Q: What is the starting design, and how does it sit on its target?

A: It is a nanobody, directed at a DUF3168 domain-containing protein from Coriobacteriales.

Target sequence: MDAERACVDYLNACCVGAPAYYDVPDPRPSTLVVVERTGGGAGEGPTSRPVLDIQCWAGSRRDAALLAQSVGDALADMPGAVENVAHASVASTFRDRDLESGSPRYHLVCELYANE

Starting nanobody: QVQLVESGGGLVQAGDSLRLSCAASGRTDSINAVAWFRQAPGKEREFVAAIHWIFETPYYADSVRGRFTISKDNAKNTVNLRMNSLKSEDTAIYYCAARGYRRRFGVKEEEGYNYWGQGTQVTVSS

Predicted structure:
């Protein structure tokens, strides 16, 4: 399973508040979700355990936090909505600013358990 | 509970523009998205466009992308659908609908919408 694509497609169907991408478009929208795989190999045995960094960008800290809450709520429903995802959980949440633009963003570190 | 009232339908000629409005009242703080659906005679109801209630992100059916624009007037809690370059295929009853949060259905699926207006007729003549 291509975990990044599956997550992007799912989030875009959910009306979370902003479009989700696995490649950041140029020019970048001010409000967007970026999904990057940061861990979890092909897996051992019949399952894979991808780890995704899901970045919620907005024009203010408050809007980024609201977007992150919406995305987190959608991720909780992913096992019931996406075939081959047996489990999804947000392992951690943290906030930073993009150094180049200064734009606030929240990160959701999401662990998936995907079946073949 | 949320109440939705559509207005702006009517008879127009192909190539014309028309603006539909949907006024929302009641518990509007519970709304995730507002959408327009349409049903042509003898056809299933189909998704047209939706807008996220807070972020105002638009979503469009492929058949209307580039011709229709959905927007929200926050002062009036009103969602507008501007329909340009109308075609005879756009003839339908247009329904405004609202959905709440934490729904398993996608934004384009009518099953995810809890509240529905009465509909407004749009007729596009050649």
């Amino acid at each position: 399973m291509d975990a990044e694509r599956a997550c992007v497609d799912y989030l875009n169907a959910c009306c979370v508040g902003a479009p989700a991408y696995y490649d950041v478009p140029d020019p970048r929208p001010s409000t967007l979700v970026v999904v990057e795989r940061t861990g979890g190999g092909a897996g051992e045995g019949p399952t894979s355990r991808p780890v995704l960094d899901i970045q919620c960008w907005a024009g203010s800290r408050r809007d980024a936090a609201l977007l992150a809450q919406s995305v987190g709520d959608a991720l909780a429903d992913m096992p019931g909505a996406v075939e081959n995802v047996a489990h999804a959980s947000v392992a951690s949440t943290f906030r930073d600013r993009d150094l180049e633009s200064g734009s606030p963003r929240y990160h959701l570190v999401c662990e998936l358990y995907a079946n073949e | 509970q949320v109440q939705l009232v559509e207005s702006g339908g009517g008879l127009v000629q192909a190539g014309d523009s028309l603006r539909l409005s949907c006024a929302a009242s009641g518990r509007t703080d519970s709304i995730n998205a507002v959408a327009w659906f349409r049903q042509a005679p003898g056809k299933e109801r189909e998704f047209v466009a939706a807008i996220h209630w807070i972020f105002e992100t638009p979503y469009y059916a492929d058949s209307v992308r580039g011709r229709f624009t959905i927007s929200k007037d926050n002062a009036k809690n009103t969602v507008n659908l501007r329909m340009n370059s109308l075609k005879s295929e756009d003839t339908a009853i247009y329904y405004c609908a609202a959905r709440g949060y934490r729904r398993r259905f996608g934004v384009k699926e009518e099953e995810g919408y809890n509240y529905w207006g009465q509909g407004t007729q749009v007729t596009v003549s050649s």

It has no reliably predicted position on the target. Every structure and binding outcome discussed here is computed, not measured. Residues are numbered sequentially along each chain, not by an antibody scheme.

Q: What does Asn32Thr/Phe55Leu/Thr57Leu/Tyr59Leu do, in CDR1 and CDR2?

A: This mutant ranks worse than the start, which remains the incumbent. It replaces two aromatic rings and a threonine with leucines, but neither version has a dependable pose, so contacts cannot explain the decline.

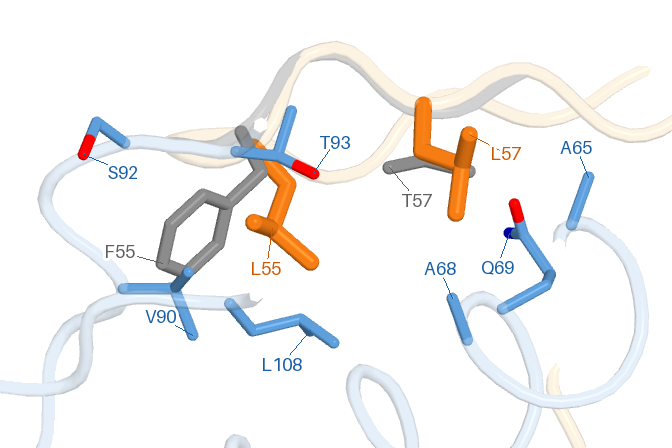
Phe55Leu and Thr57Leu near target Ala65, Ala68 and Gln69, with the old binder laid onto the new pose, old side chains gray, new ones orange and target residues blue. These views use one predicted model apiece and draw its polar contacts as dashes; some don't hold up in repeat predictions, and the text doesn't count them.

Q: And Thr57Ser/Gly100Leu/Gly106Arg?

A: It ranks better and becomes the incumbent. A credible pose emerges, in which Ser57 of CDR2 hydrogen-bonds to the backbone of target Gly17. In CDR3, Arg106 rests against target Ala13 and hydrogen-bonds to the backbone of target Ala81, while Leu100 makes no lasting contact. Replacing glycines may also stiffen the loop, but no single change can be credited.

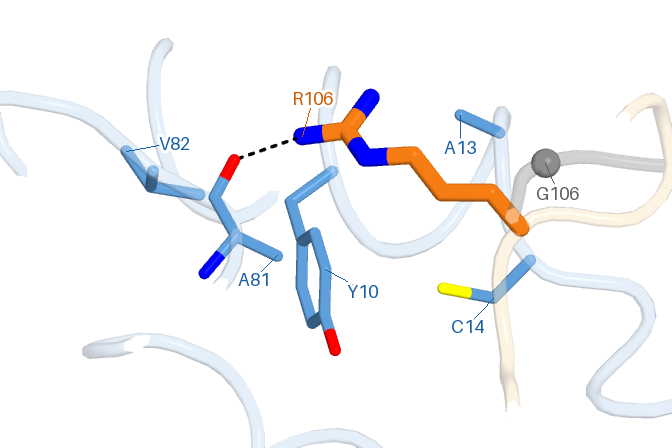
Gly106Arg with target Tyr10, Ala13, Cys14, Ala81 and Val82.

Q: What about reversing that charge with Arg106Asp?

A: The mutant ranks far worse. The pose becomes uncertain, and with it the arginine's contacts with target Ala13 and Ala81. Aspartate is much shorter and cannot donate a side-chain hydrogen bond to a backbone carbonyl, so reach and donor chemistry probably matter here.

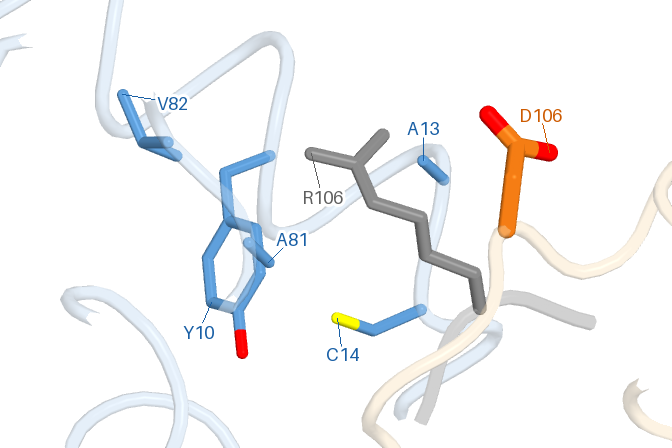
Arg106Asp with target Tyr10, Ala13, Cys14, Ala81 and Val82.

Q: How does the neighboring change Val107Ala fare?

A: It ranks far better and is carried forward. Alanine keeps valine's main-chain hydrogen bond to the backbone of target Ala13 but no longer touches target Cys15. Elsewhere, binder Arg99 gains a hydrogen bond to the backbone of target Cys14, and binder Ser57 settles against target Gly17. Binder Tyr59 trades its contacts with target Cys14 and Cys15 for one with Ala13, and binder Ala33 leaves target Cys15. The smaller side chain seems to let the loops seat more comfortably.

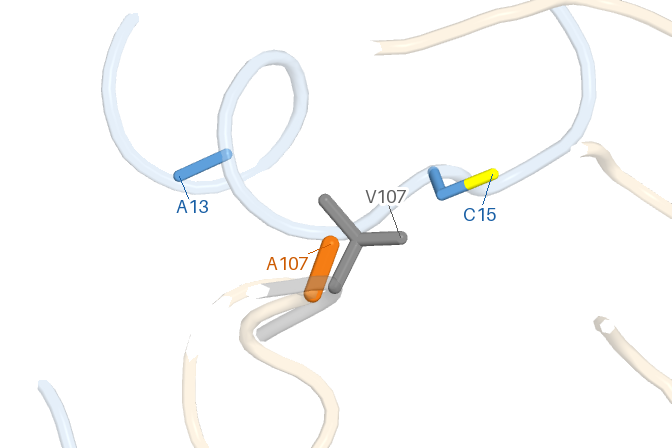
Val107Ala with target Ala13 and Cys15.

Q: What comes of Asn32Asp in CDR1?

A: The ranking is about the same, so the incumbent stays. Asn32 only grazes target Ser70, and aspartate has no persistent contact. A backbone hydrogen bond between binder Arg104 and target Asp77 also disappears, apparently at little cost. Position 32 looks peripheral.

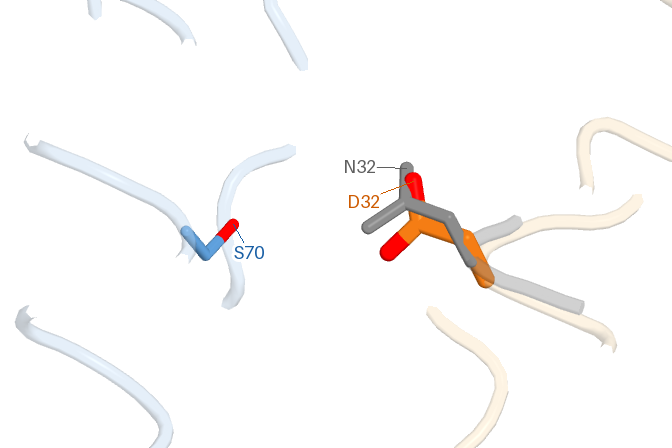
Asn32Asp with target Ser70.

Q: What about Ile51Val/His52Trp/Phe55His/Ser57Met, all in CDR2?

A: Together they rank far worse, leaving no trustworthy pose. In the incumbent, Ile51 merely brushes target Cys15, but His52 lies along target Cys15, Val16 and Gly17, hydrogen-bonding to the Val16 backbone. Phe55 covers target Gly17, Thr31, Asp63, Leu66 and Leu67, and Ser57 bonds to the target's Gly17 backbone. Extra bulk at 52 or 57, or a more polar ring at 55, could each be responsible.

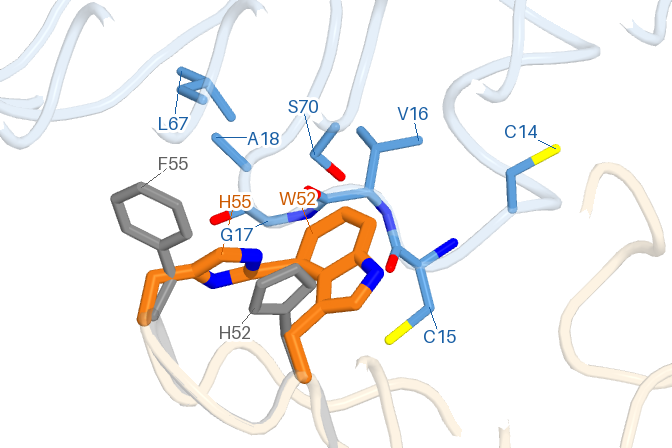
His52Trp and Phe55His laid onto the earlier design's pose, with target Cys15, Val16, Gly17 and Leu67.

Q: And Ser30Asp/Phe105Gly/Arg106Leu?

A: This combination ranks far worse, and its placement is unresolved. Ser30 in CDR1 has no stable contact to lose. In CDR3, however, Phe105 sits against target Cys14, Asp73, Ala74 and Asp77, while Arg106 now leans on target Tyr10 and still bonds to the Ala81 backbone. Glycine removes the ring and leucine the side-chain donor, both plausible causes, though their effects are not separated.

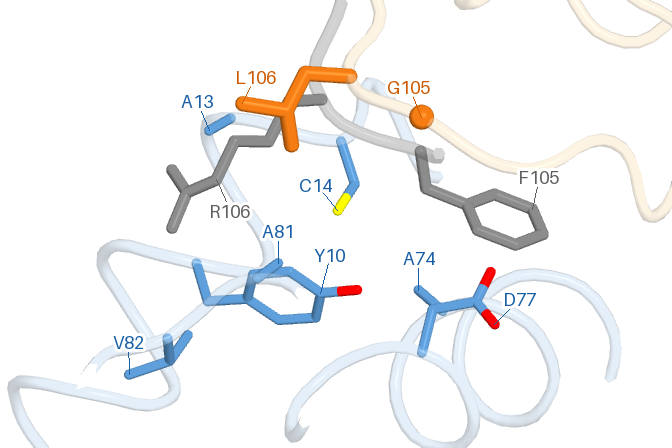
Arg106Leu and Phe105Gly with target Tyr10, Cys14, Ala74, Asp77 and Ala81.

Q: What does His52Leu do alone?

A: Far worse is how it ranks, with no dependable pose. Histidine offers a flat ring to the target's Cys15 to Gly17 stretch and hydrogen-bonds to its Val16 backbone. Leucine is branched and has no polar side-chain atoms, which suggests that hydrophobic contact alone does not satisfy this exposed backbone.

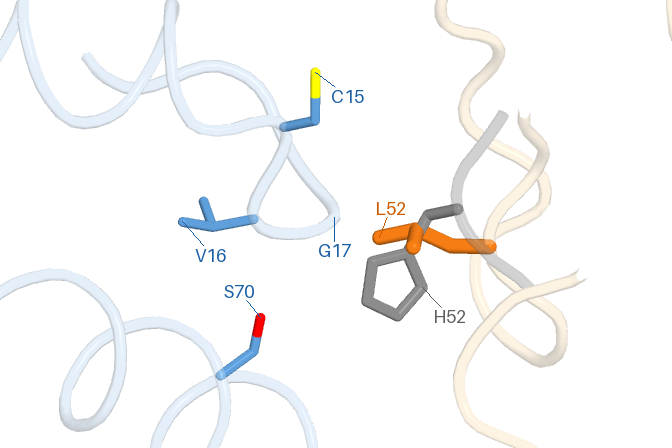
His52Leu with target Cys15, Val16, Gly17 and Ser70.

Q: How about Ala107Trp?

A: Tryptophan ranks far worse. The model no longer places the binder with confidence, so alanine's backbone bond with target Ala13 cannot be traced. Alanine outranks both valine and tryptophan, as expected if the two main chains approach too closely to leave room for bulk.

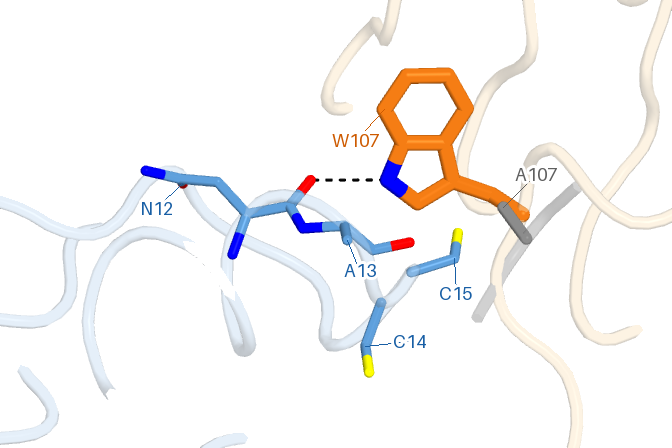
Ala107Trp with target Asn12, Ala13, Cys14 and Cys15.

Q: What happens with Phe55Asp?

A: It ranks far worse and loses the defined pose. The phenylalanine ring lies over a partly hydrophobic patch that includes target Leu66 and Leu67. Aspartate would leave those leucines poorly covered and bring a negative charge near target Asp63, both likely penalties.

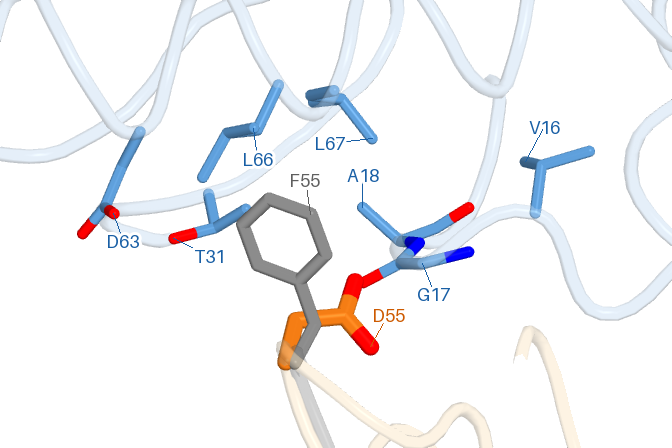
Phe55Asp laid onto the earlier design's pose, with target Gly17, Thr31, Asp63, Leu66 and Leu67.

Q: And Phe55Tyr?

A: This mutant also ranks far worse, its pose uncertain, although only a hydroxyl is added. Phenylalanine's niche among target Gly17, Thr31, Asp63, Leu66 and Leu67 may lack either the space or a hydrogen-bonding partner for that group. Being aromatic is apparently not enough.

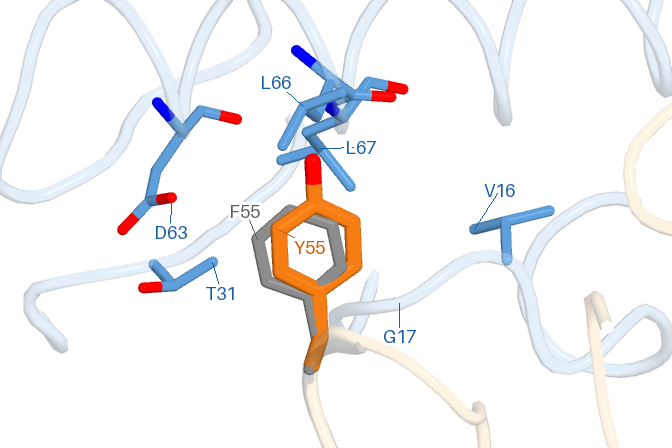
Phe55Tyr laid onto the earlier design's pose, with target Gly17, Thr31, Asp63, Leu66 and Leu67.

Q: What about Asp29Phe/Ile54Leu/Tyr101Arg/Asn114Asp, spread over all three CDRs?

A: The set ranks better, and all four changes enter the incumbent. Ile54 in CDR2 only skims target Leu66, whereas leucine, branching farther from the backbone, nestles against it. Binder positions 29, 101 and 114 have no steady contact before or after, but the unchanged binder Arg102 gains a salt bridge with target Asp73. Either new interaction could help, and the gain cannot be assigned to one change.

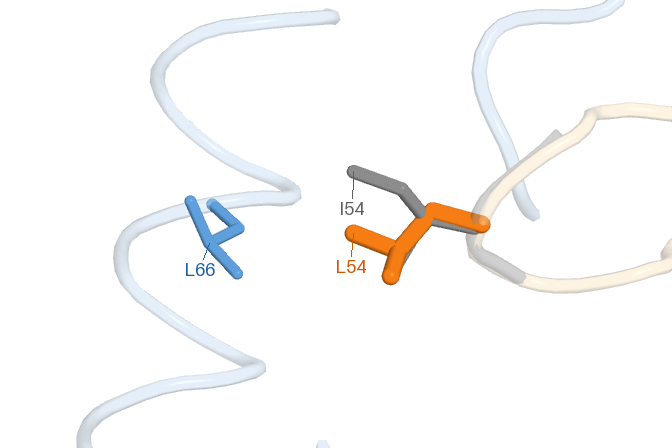
Ile54Leu with target Leu66.

Q: How does Phe55Leu/Tyr59Asp/Phe105Trp compare?

A: It ranks far worse, and no reliable pose survives. Three aromatic contacts are altered at once. Leucine shrinks the cover over target Leu66 and Leu67. Aspartate replaces a tyrosine that by now rests on target Cys15 and hydrogen-bonds to the Ala18 backbone. Tryptophan enlarges the ring fitted against target Cys14, Asp73, Ala74 and Asp77. Any of these might disturb the fit.

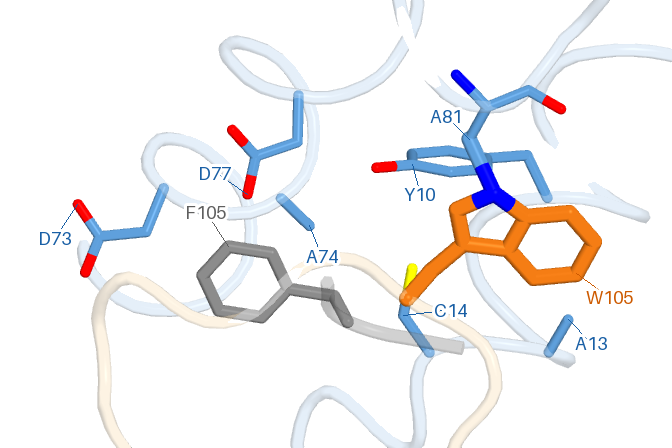
Phe105Trp with target Cys14, Asp73, Ala74 and Asp77.

Q: What does Lys108Glu do in CDR3?

A: The mutant ranks worse. Neither residue holds a contact with the target, so contacts do not explain this. A longer-range charge effect is possible, since the nearby target surface carries Asp73 and Asp77.

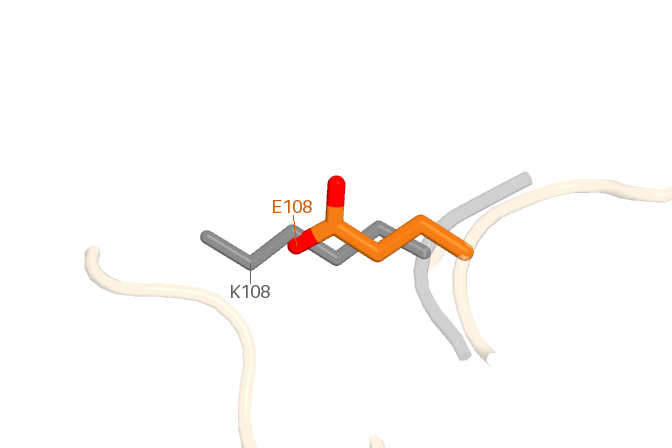
Lys108Glu, with no target residue close enough to be drawn.

Q: And Leu54Ile/Ser57Met/Arg102Tyr?

A: This one ranks far worse, though it still has a pose. Ile54 loses hold of target Leu66. Met57 spreads over target Gly17, Ala18 and Pro19 but gives up serine's hydrogen bond. Tyr102 only grazes target Asp73, with no salt bridge. Binder Phe105 also comes away from target Cys14, Asp73 and Ala74, while binder Arg104 and Arg106 gain packing on target Asp77 and Ala13, respectively. The added contacts apparently do not compensate, but the blame cannot be divided.

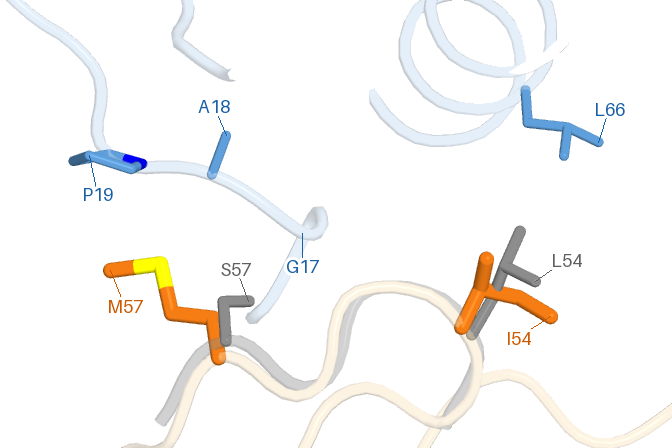
Ser57Met and Leu54Ile with target Gly17, Ala18, Pro19 and Leu66.

Q: Which design is best overall?

A: The one carrying Asp29Phe/Ile54Leu/Thr57Ser/Gly100Leu/Tyr101Arg/Gly106Arg/Val107Ala/Asn114Asp. It ranks far better than the start, and its interface is predicted with confidence.

Final nanobody: QVQLVESGGGLVQAGDSLRLSCAASGRTFSINAVAWFRQAPGKEREFVAAIHWLFESPYYADSVRGRFTISKDNAKNTVNLRMNSLKSEDTAIYYCAARLRRRRFRAKEEEGYDYWGQGTQVTVSS

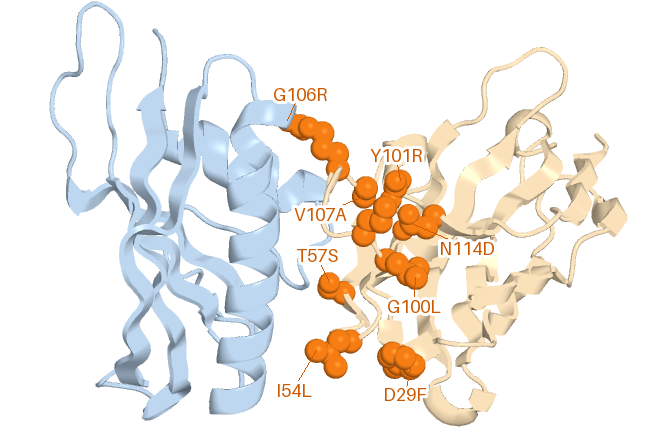
The whole final complex, with the target pale blue, the binder pale orange and side chains that differ from the start as orange spheres.

Q: So what does this target want from a binder?

A: The predictions favor CDR2 and CDR3 hydrogen-bonding to exposed target backbone, with closely fitted rings on the adjacent helices.

In CDR2, they favor His52 against the target's Val16 backbone and Phe55 over its Leu66 and Leu67. Support comes from Leu54 on target Leu66, a small, polar Ser57 at target Gly17, and Tyr59 at target Cys15 and Ala18, though these are not tested singly.

In CDR3, they favor a small Ala107 beside target Ala13 and a long donor, Arg106, reaching target Tyr10 and Ala81. Phe105 fills the space by target Cys14 and Ala74. Arg99 bonds to the target's Cys14 and Cys15 backbone, Arg102 pairs with target Asp73, and the Arg104 backbone meets target Asp77.

The predictions argue against bulk at binder position 107, leucine at 52, even an added hydroxyl at 55, and acidic side chains at 55, 106 or 108.